The target is the PRC barrel domain of ribosome maturation factor RimM from Thermotoga maritima.

Target sequence: EDEYYFYEILDCDVFYESGENVGKVVDIIETGSNDVLVVRKKKKETLIPMTKDCIVEIDKGAKKIIAKEMEWI

Starting nanobody, numbered sequentially along the chain: QWQLVESGGGLVQAGGSLRLSCTASGFTDPIHLMGWYRQTAGNEREWVAFISDAGATYYADSVKGRFTISRDNAKNTVYLQMNSLKPEDTAVYYCAAKLYGSGLKPHWGQGTPVTVSS

The predicted pose of the binder on its target:
Amino acid sequence: EDEYYFYEILDCDVFYESGENVGKVVDIIETGSNDVLVVRKKKKETLIPMTKDCIVEIDKGAKKIIAKEMEWI
Amino acid sequence: QWQLVESGGGLVQAGGSLRLSCTASGFTDPIHLMGWYRQTAGNEREWVAFISDAGATYYADSVKGRFTISRDNAKNTVYLQMNSLKPEDTAVYYCAAKLYGSGLKPHWGQGTPVTVSS
């Protein structure tokens, strides 16, 4: 169910591959194609799509997610 | 009892503009995200844009550069300025609100229809 998935991901700490702390997952958005993590650190929020291109690893036991840092264009 | 009330929908020619608004009331907790989804007949609702209570904005690729979302936290009101409208933008637009940690699906408004004629 959505409740188990949501619970497992909520409050995970998110890091880029560099080790930079992006923040904690404070929400998850259903977009119709893929879910999107809302990651917050202080006043900054970062959206991270839950796709193979954006997510490197999810460690549910450690409540930790490794994401690819997206290049700005 | 919470409510989301949309307004601003209508009929417009391609290339034209519309401004949608949505006011939230009756929520007992602060609203984290406010925004818009849209839906055509026989399809699932499609995400359009969200804005957080911190002012961060997020857009679907199909509307980026043409639509602008803004929010008045004091009035719990979200706005969607839709410019350079195309027939493909024809849909029922739903106001959406999410509280912090409230599950995957937002609270929905009743929807406001937008028709873009060619």

All structures and outcomes described here are computed predictions, and none has been measured experimentally.

## Design 1: CDR3

Mutating the binder's glycine 101 to asparagine and leucine 104 to histidine lowers predicted affinity, so the starting sequence remains the baseline. There, Leu104 rests against the target's Asp2, Tyr5 and Ile28, while Gly101 only grazes the surface. A polar ring may suit this largely nonpolar patch poorly, but the variant cannot be placed reliably, leaving its contacts unknown.

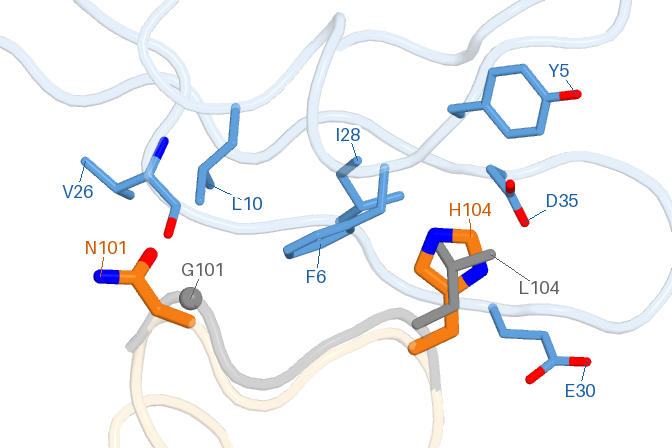
Leucine 104 to histidine and glycine 101 to asparagine, with old side chains gray, new ones orange and target residues, including Tyr5, Phe6 and Ile28, blue. The close-ups each come from a single predicted structure, whose polar contacts are dashed; some don't hold up in repeat predictions, and the text doesn't count them.

## Design 2: CDR2

Serine 52 to glycine with aspartate 53 to asparagine is disfavored by the calculation. The target's Glu45 accepts a hydrogen bond from binder Ser52 and lies near the like charge of binder Asp53. Losing the hydroxyl may outweigh any relief of repulsion, although the new arrangement is uncertain.

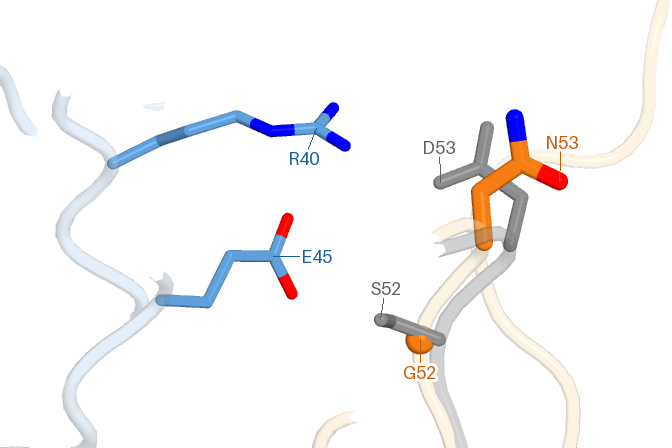
Serine 52 to glycine and aspartate 53 to asparagine, overlaid on the baseline pose beside target Arg40 and Glu45.

## Design 3: CDR2 and CDR3

With serine 52 to isoleucine and tyrosine 100 to arginine, predicted affinity falls. No dependable pose emerges, but isoleucine cannot reproduce the serine's hydrogen bond to target Glu45. Binder Tyr100 only brushes the target's Asp27, Arg40 and Glu45, so arginine would face mixed charges there.

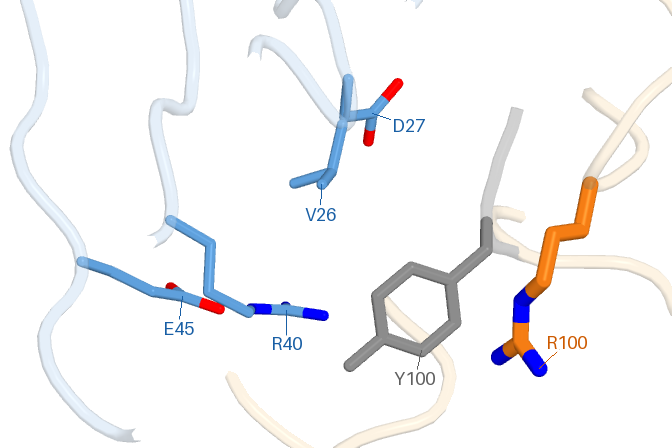
Tyrosine 100 to arginine near target Asp27, Arg40 and Glu45.

## Design 4: CDR2

Phenylalanine 50 to glycine, aspartate 53 to isoleucine and tyrosine 58 to phenylalanine give a design that is inferior by the score. In the baseline, binder Phe50 covers target Ile29 and binder Tyr58 meets target Leu47. Glycine probably leaves a gap over a hydrophobic strand, though without a trustworthy pose the three effects remain unclear.

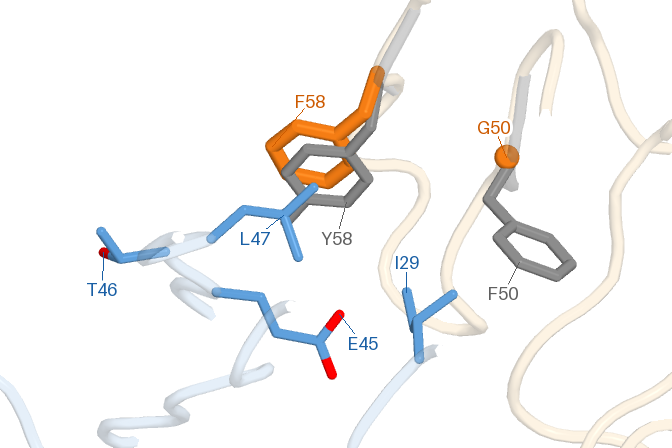
Tyrosine 58 to phenylalanine and phenylalanine 50 to glycine, overlaid on the baseline pose near target Ile29 and Leu47.

## Design 5: CDR1 and CDR2

Changing histidine 32 to glutamine and serine 52 to threonine lowers predicted affinity. Binder His32 hydrogen bonds to the target's Asp27 and Glu45 and lies against its Val38, while binder Ser52 bonds to the same glutamate. Both replacements can donate hydrogen bonds, yet the model finds no convincing placement, suggesting that geometry matters as well as polarity.

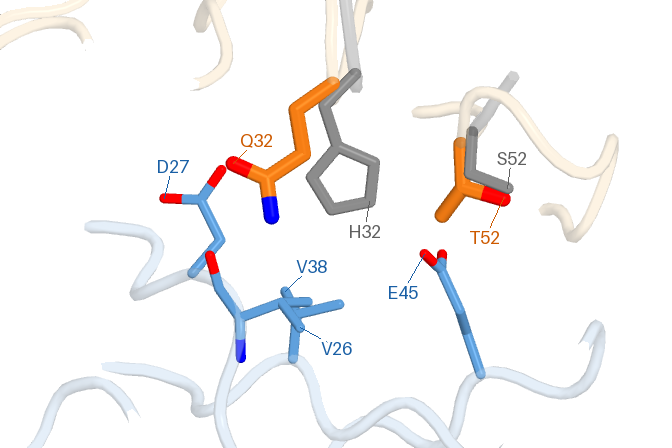
Histidine 32 to glutamine and serine 52 to threonine, overlaid on the baseline pose by target Asp27, Val38 and Glu45.

## Design 6: all three CDRs

Leucine 33 to valine, tyrosine 58 to leucine and glycine 103 to arginine together raise predicted affinity, and this design becomes the baseline. Where the tyrosine meets only target Leu47, binder Leu58 also reaches target Val36 and Pro49. A branched aliphatic side chain plausibly fits this hydrophobic patch better than a flat ring. Binder Val33 keeps the contact with target Ile29, and binder Arg103 leans on target Phe6.

Elsewhere, binder Phe50 gains contact with target Thr31 and binder Ala54 with target Glu45, while the framework's Tyr37 and Trp47 lose hydrogen bonds to the target backbone. No single mutation can be credited with the gain.

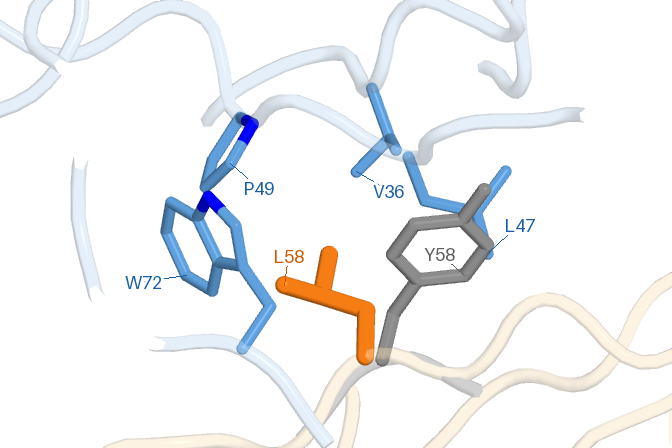
Tyrosine 58 to leucine near target Val36, Leu47 and Pro49, with the old binder overlaid on the new pose.

## Design 7: CDR1 and CDR2

Histidine 32 to arginine with leucine 58 to tyrosine is strongly disfavored by the calculation. Arginine complements the charge of target Asp27 and Glu45 but may be too long for the histidine's site, and tyrosine may forfeit the leucine's broader packing. Both are inferences, since the variant's pose is unresolved.

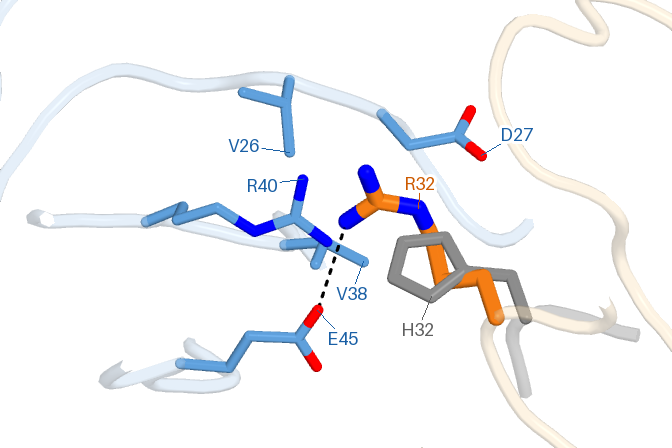
Histidine 32 to arginine near target Asp27, Val38 and Glu45.

## Design 8: all three CDRs

After valine 33 to leucine, leucine 58 to tyrosine and tyrosine 100 to arginine, predicted affinity falls sharply. The first two restore the starting residues facing target Ile29 and Leu47, and no reliable complex results. Binder Arg103 is still present, so it cannot sustain the earlier gain in this combination.

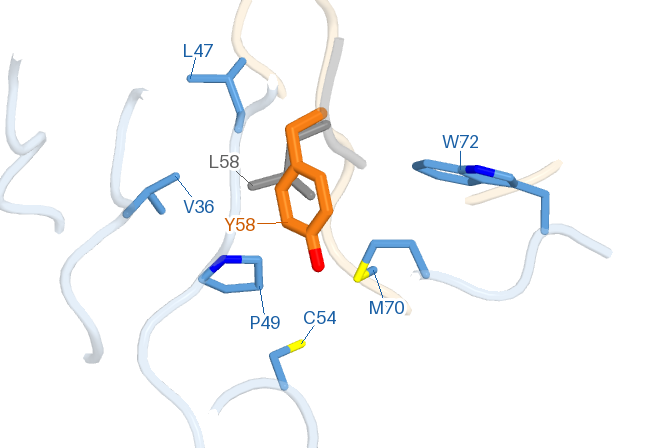
Leucine 58 to tyrosine beside target Val36, Leu47 and Pro49.

## Design 9: CDR1 and CDR2

Pairing histidine 32 to arginine with alanine 56 to serine is far inferior by the score. In the baseline, both positions contact target Glu45; their new contacts cannot be assigned. Because binder Leu58 is intact this time, suspicion of arginine at position 32 grows, although the serine may contribute.

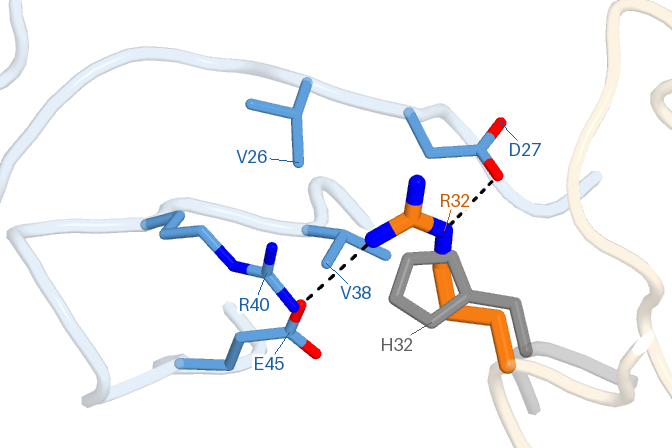
Histidine 32 to arginine among target Asp27, Arg40 and Glu45.

## Design 10: CDR2 and CDR3

Alanine 56 to phenylalanine, tyrosine 59 to isoleucine and lysine 98 to arginine cause a large fall in predicted affinity. Binder Lys98 forms a salt bridge with target Asp27 and a hydrogen bond to the backbone of target Ile28. Arginine's broader tip may not satisfy both, and phenylalanine could crowd target Glu45. Binder Tyr59 has no consistent contact to lose. The modelled pose is too uncertain to distinguish these explanations.

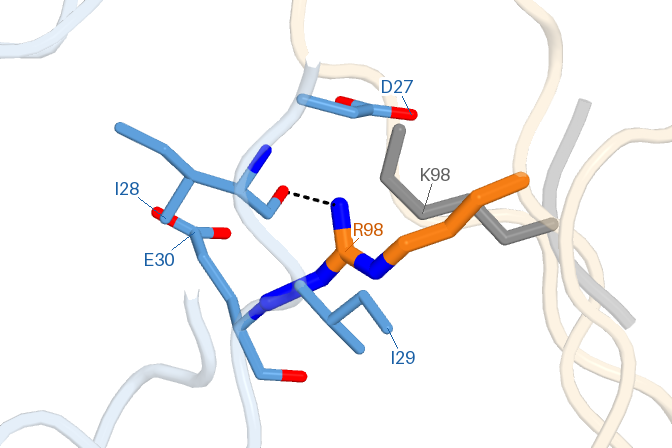
Lysine 98 to arginine alongside target Asp27, Ile28, Ile29 and Glu30.

## Design 11: CDR2 and CDR3

Phenylalanine 50 to leucine with tyrosine 100 to phenylalanine is favored by the calculation, and both pass into the baseline. Binder Leu50 keeps contact with target Ile29 and trades target Thr31 for Val36, plausibly a better hydrophobic match. Binder Phe100 stays peripheral.

Framework Tyr37 regains its hydrogen bond to the backbone of target Glu30. In CDR3, Ser102 and Leu104 replace Arg103 against target Phe6, and the Gly101 backbone loses a hydrogen bond to target Asp27.

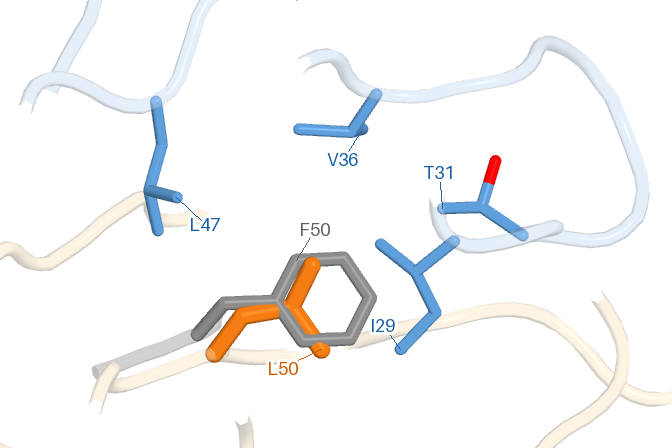
Phenylalanine 50 to leucine near target Ile29, Thr31, Val36 and Leu47.

## Design 12: CDR2 and CDR3

With serine 52 to lysine, threonine 57 to methionine and phenylalanine 100 to leucine, predicted affinity drops steeply. Of the replaced residues, only Ser52 makes a firm contact, its hydrogen bond to target Glu45. Lysine offers an attractive charge but may overshoot a partner already within serine's reach. No credible pose is available to check this.

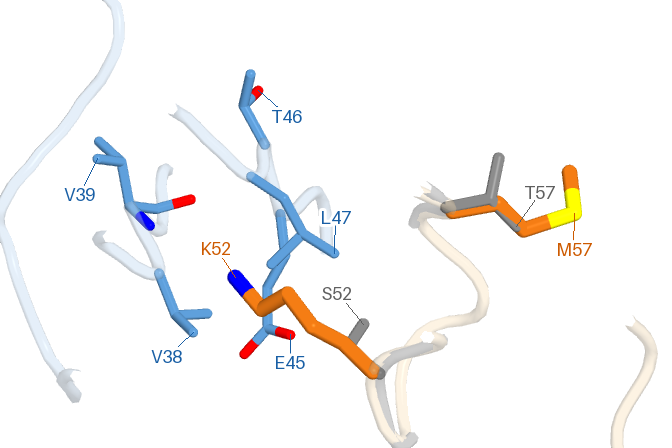
Serine 52 to lysine and threonine 57 to methionine, overlaid on the baseline pose near target Glu45 and Leu47.

## Design 13: CDR2 and CDR3

Alanine 56 to asparagine and leucine 104 to phenylalanine make the design far inferior by the score. Binder Asn56 gains a hydrogen bond to the backbone of target Glu45. Binder Phe104, however, loses the leucine's packing against target Tyr5, Phe6 and Ile28, along with its backbone hydrogen bond to target Glu30. Binder His32 also releases target Asp27. The larger ring may fail to fit and so displace the loop.

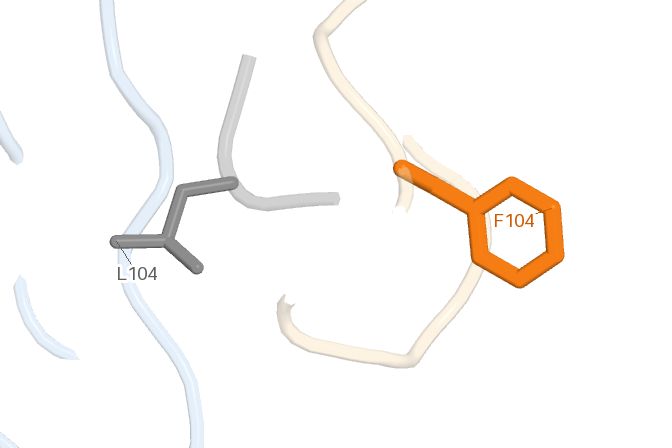
Leucine 104 to phenylalanine, with the old binder overlaid on the new pose and no target residue close enough to draw.

## Design 14: CDR2 and CDR3

Leucine 58 to phenylalanine with serine 102 to valine is heavily disfavored by the calculation. An aromatic ring may again fit poorly against target Val36, Leu47 and Pro49. Valine also adds bulk where the serine lies against Phe6 and Tyr7 of the target's helix. With the placement undetermined, either could be responsible.

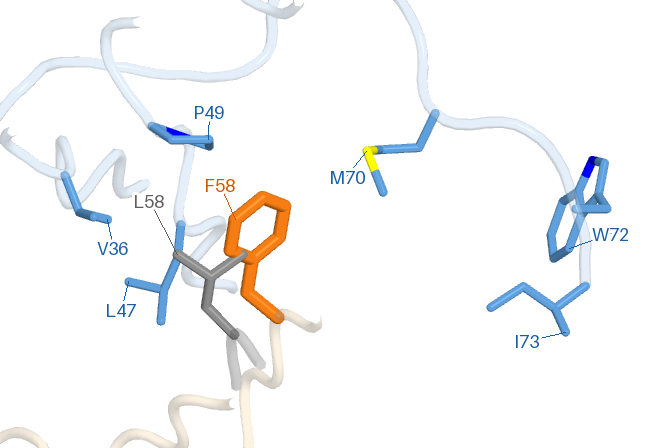
Leucine 58 to phenylalanine beside target Val36, Leu47 and Pro49.

## Design 15: CDR2 and CDR3

Mutating tyrosine 59 to tryptophan, phenylalanine 100 to aspartate and proline 106 to phenylalanine greatly lowers predicted affinity. Binder Pro106 rests on target Ile29 and may stiffen CDR3, whereas position 59 makes no stable contact. Aspartate could also be repelled by target Asp27, but the model offers no dependable new contacts.

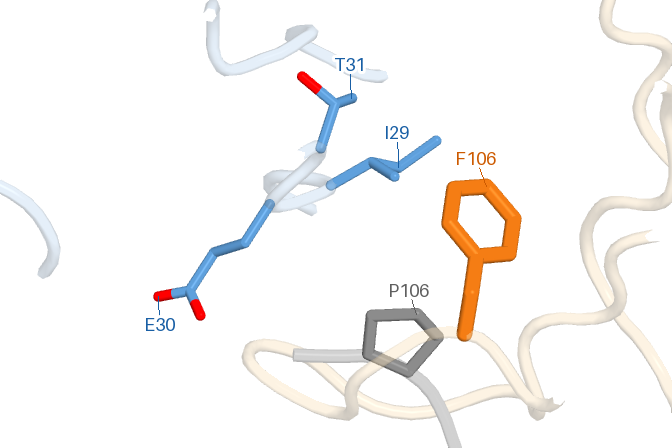
Proline 106 to phenylalanine near target Ile29, Glu30 and Thr31.

## Design 16: CDR2 and CDR3

Aspartate 53 to serine, glycine 101 to valine and leucine 104 to glycine leave predicted affinity essentially unchanged, and the baseline stands. Binder Gly104 gives up side-chain packing but retains the backbone hydrogen bond to target Glu30. Neither Ser53 nor Val101 of the binder steadily engages the target.

Relief of repulsion from target Glu45 and new framework contacts with target Ser33, Val36 and Pro49 may offset the losses, which include binder Tyr37's hydrogen bond. Comparison with design 13 suggests that the backbone at position 104 matters more than its side-chain packing.

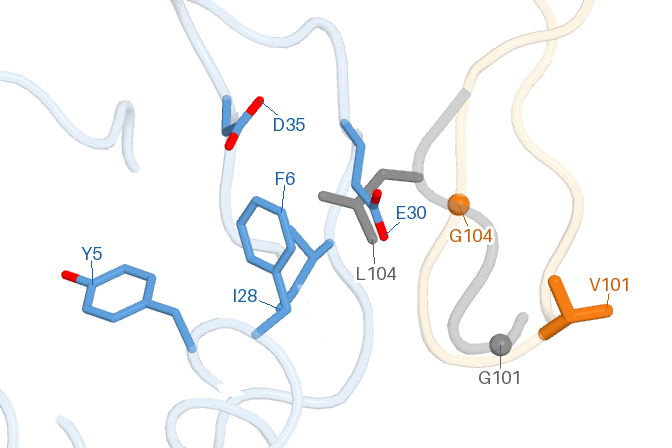
Leucine 104 to glycine and glycine 101 to valine near target Tyr5, Phe6, Ile28 and Glu30.

## Design 17: CDR2 and CDR3

Leucine 50 to isoleucine with phenylalanine 100 to tyrosine is superior by the score and becomes the baseline. Binder Ile50 keeps target Val36 and exchanges target Ile29 for Leu47, which binder Ala56 now also contacts. Binder Tyr100 remains at the rim. This sequence differs from design 6 only at position 50, isolating isoleucine's advantage over phenylalanine. Its branching probably consolidates the hydrophobic cluster shared with binder Leu58.

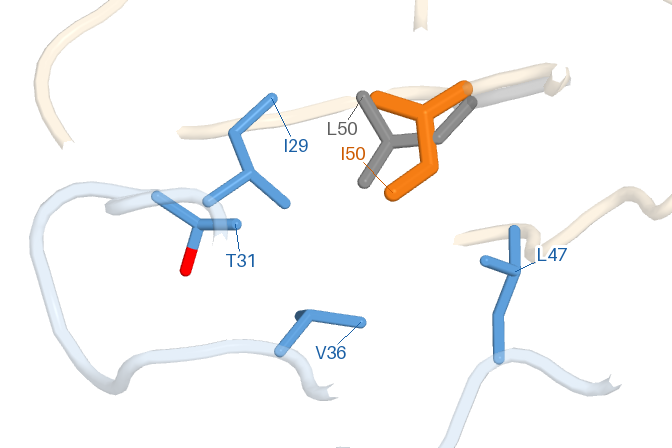
Leucine 50 to isoleucine near target Ile29, Thr31, Val36 and Leu47.

## What the predictions favor

Design 17 is the best overall, far superior to the start by the score, although its interface is modelled with only moderate confidence. It carries leucine 33 to valine, phenylalanine 50 to isoleucine, tyrosine 58 to leucine and glycine 103 to arginine.

Final sequence: QWQLVESGGGLVQAGGSLRLSCTASGFTDPIHVMGWYRQTAGNEREWVAIISDAGATLYADSVKGRFTISRDNAKNTVYLQMNSLKPEDTAVYYCAAKLYGSRLKPHWGQGTPVTVSS

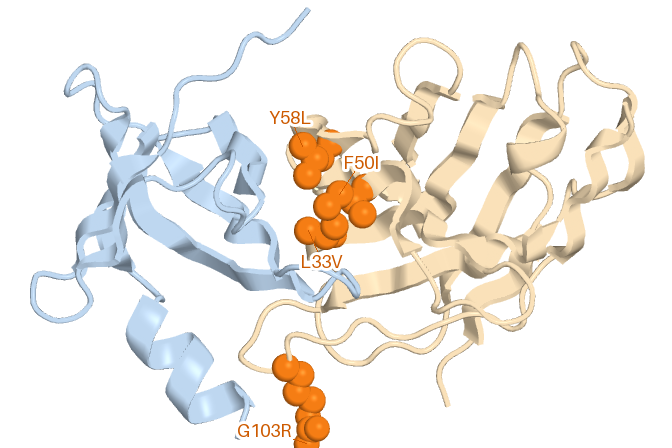
The final complex, with the target pale blue, the binder pale orange and side chains that differ from the start as orange spheres.

The predictions favor branched aliphatic residues over the target's hydrophobic strands: binder Ile50 and Leu58 on target Val36 and Leu47, and binder Val33 on target Ile29. The surrounding acidic residues appear to need closely fitted partners. Binder His32 bridges target Asp27 and Glu45, binder Ser52 bonds to that glutamate, and binder Lys98 and Lys105 pair with target Asp27 and Glu30, respectively. Binder Tyr37 and the backbone at position 104 secure the backbone of target Glu30.

The substitutions to avoid, though each is seen only alongside others, are replacements of binder His32, Ser52 or Lys98, glycine at position 50, and aromatic rings at 58 or 104. Added positive charge does not appear to compensate for a poor fit.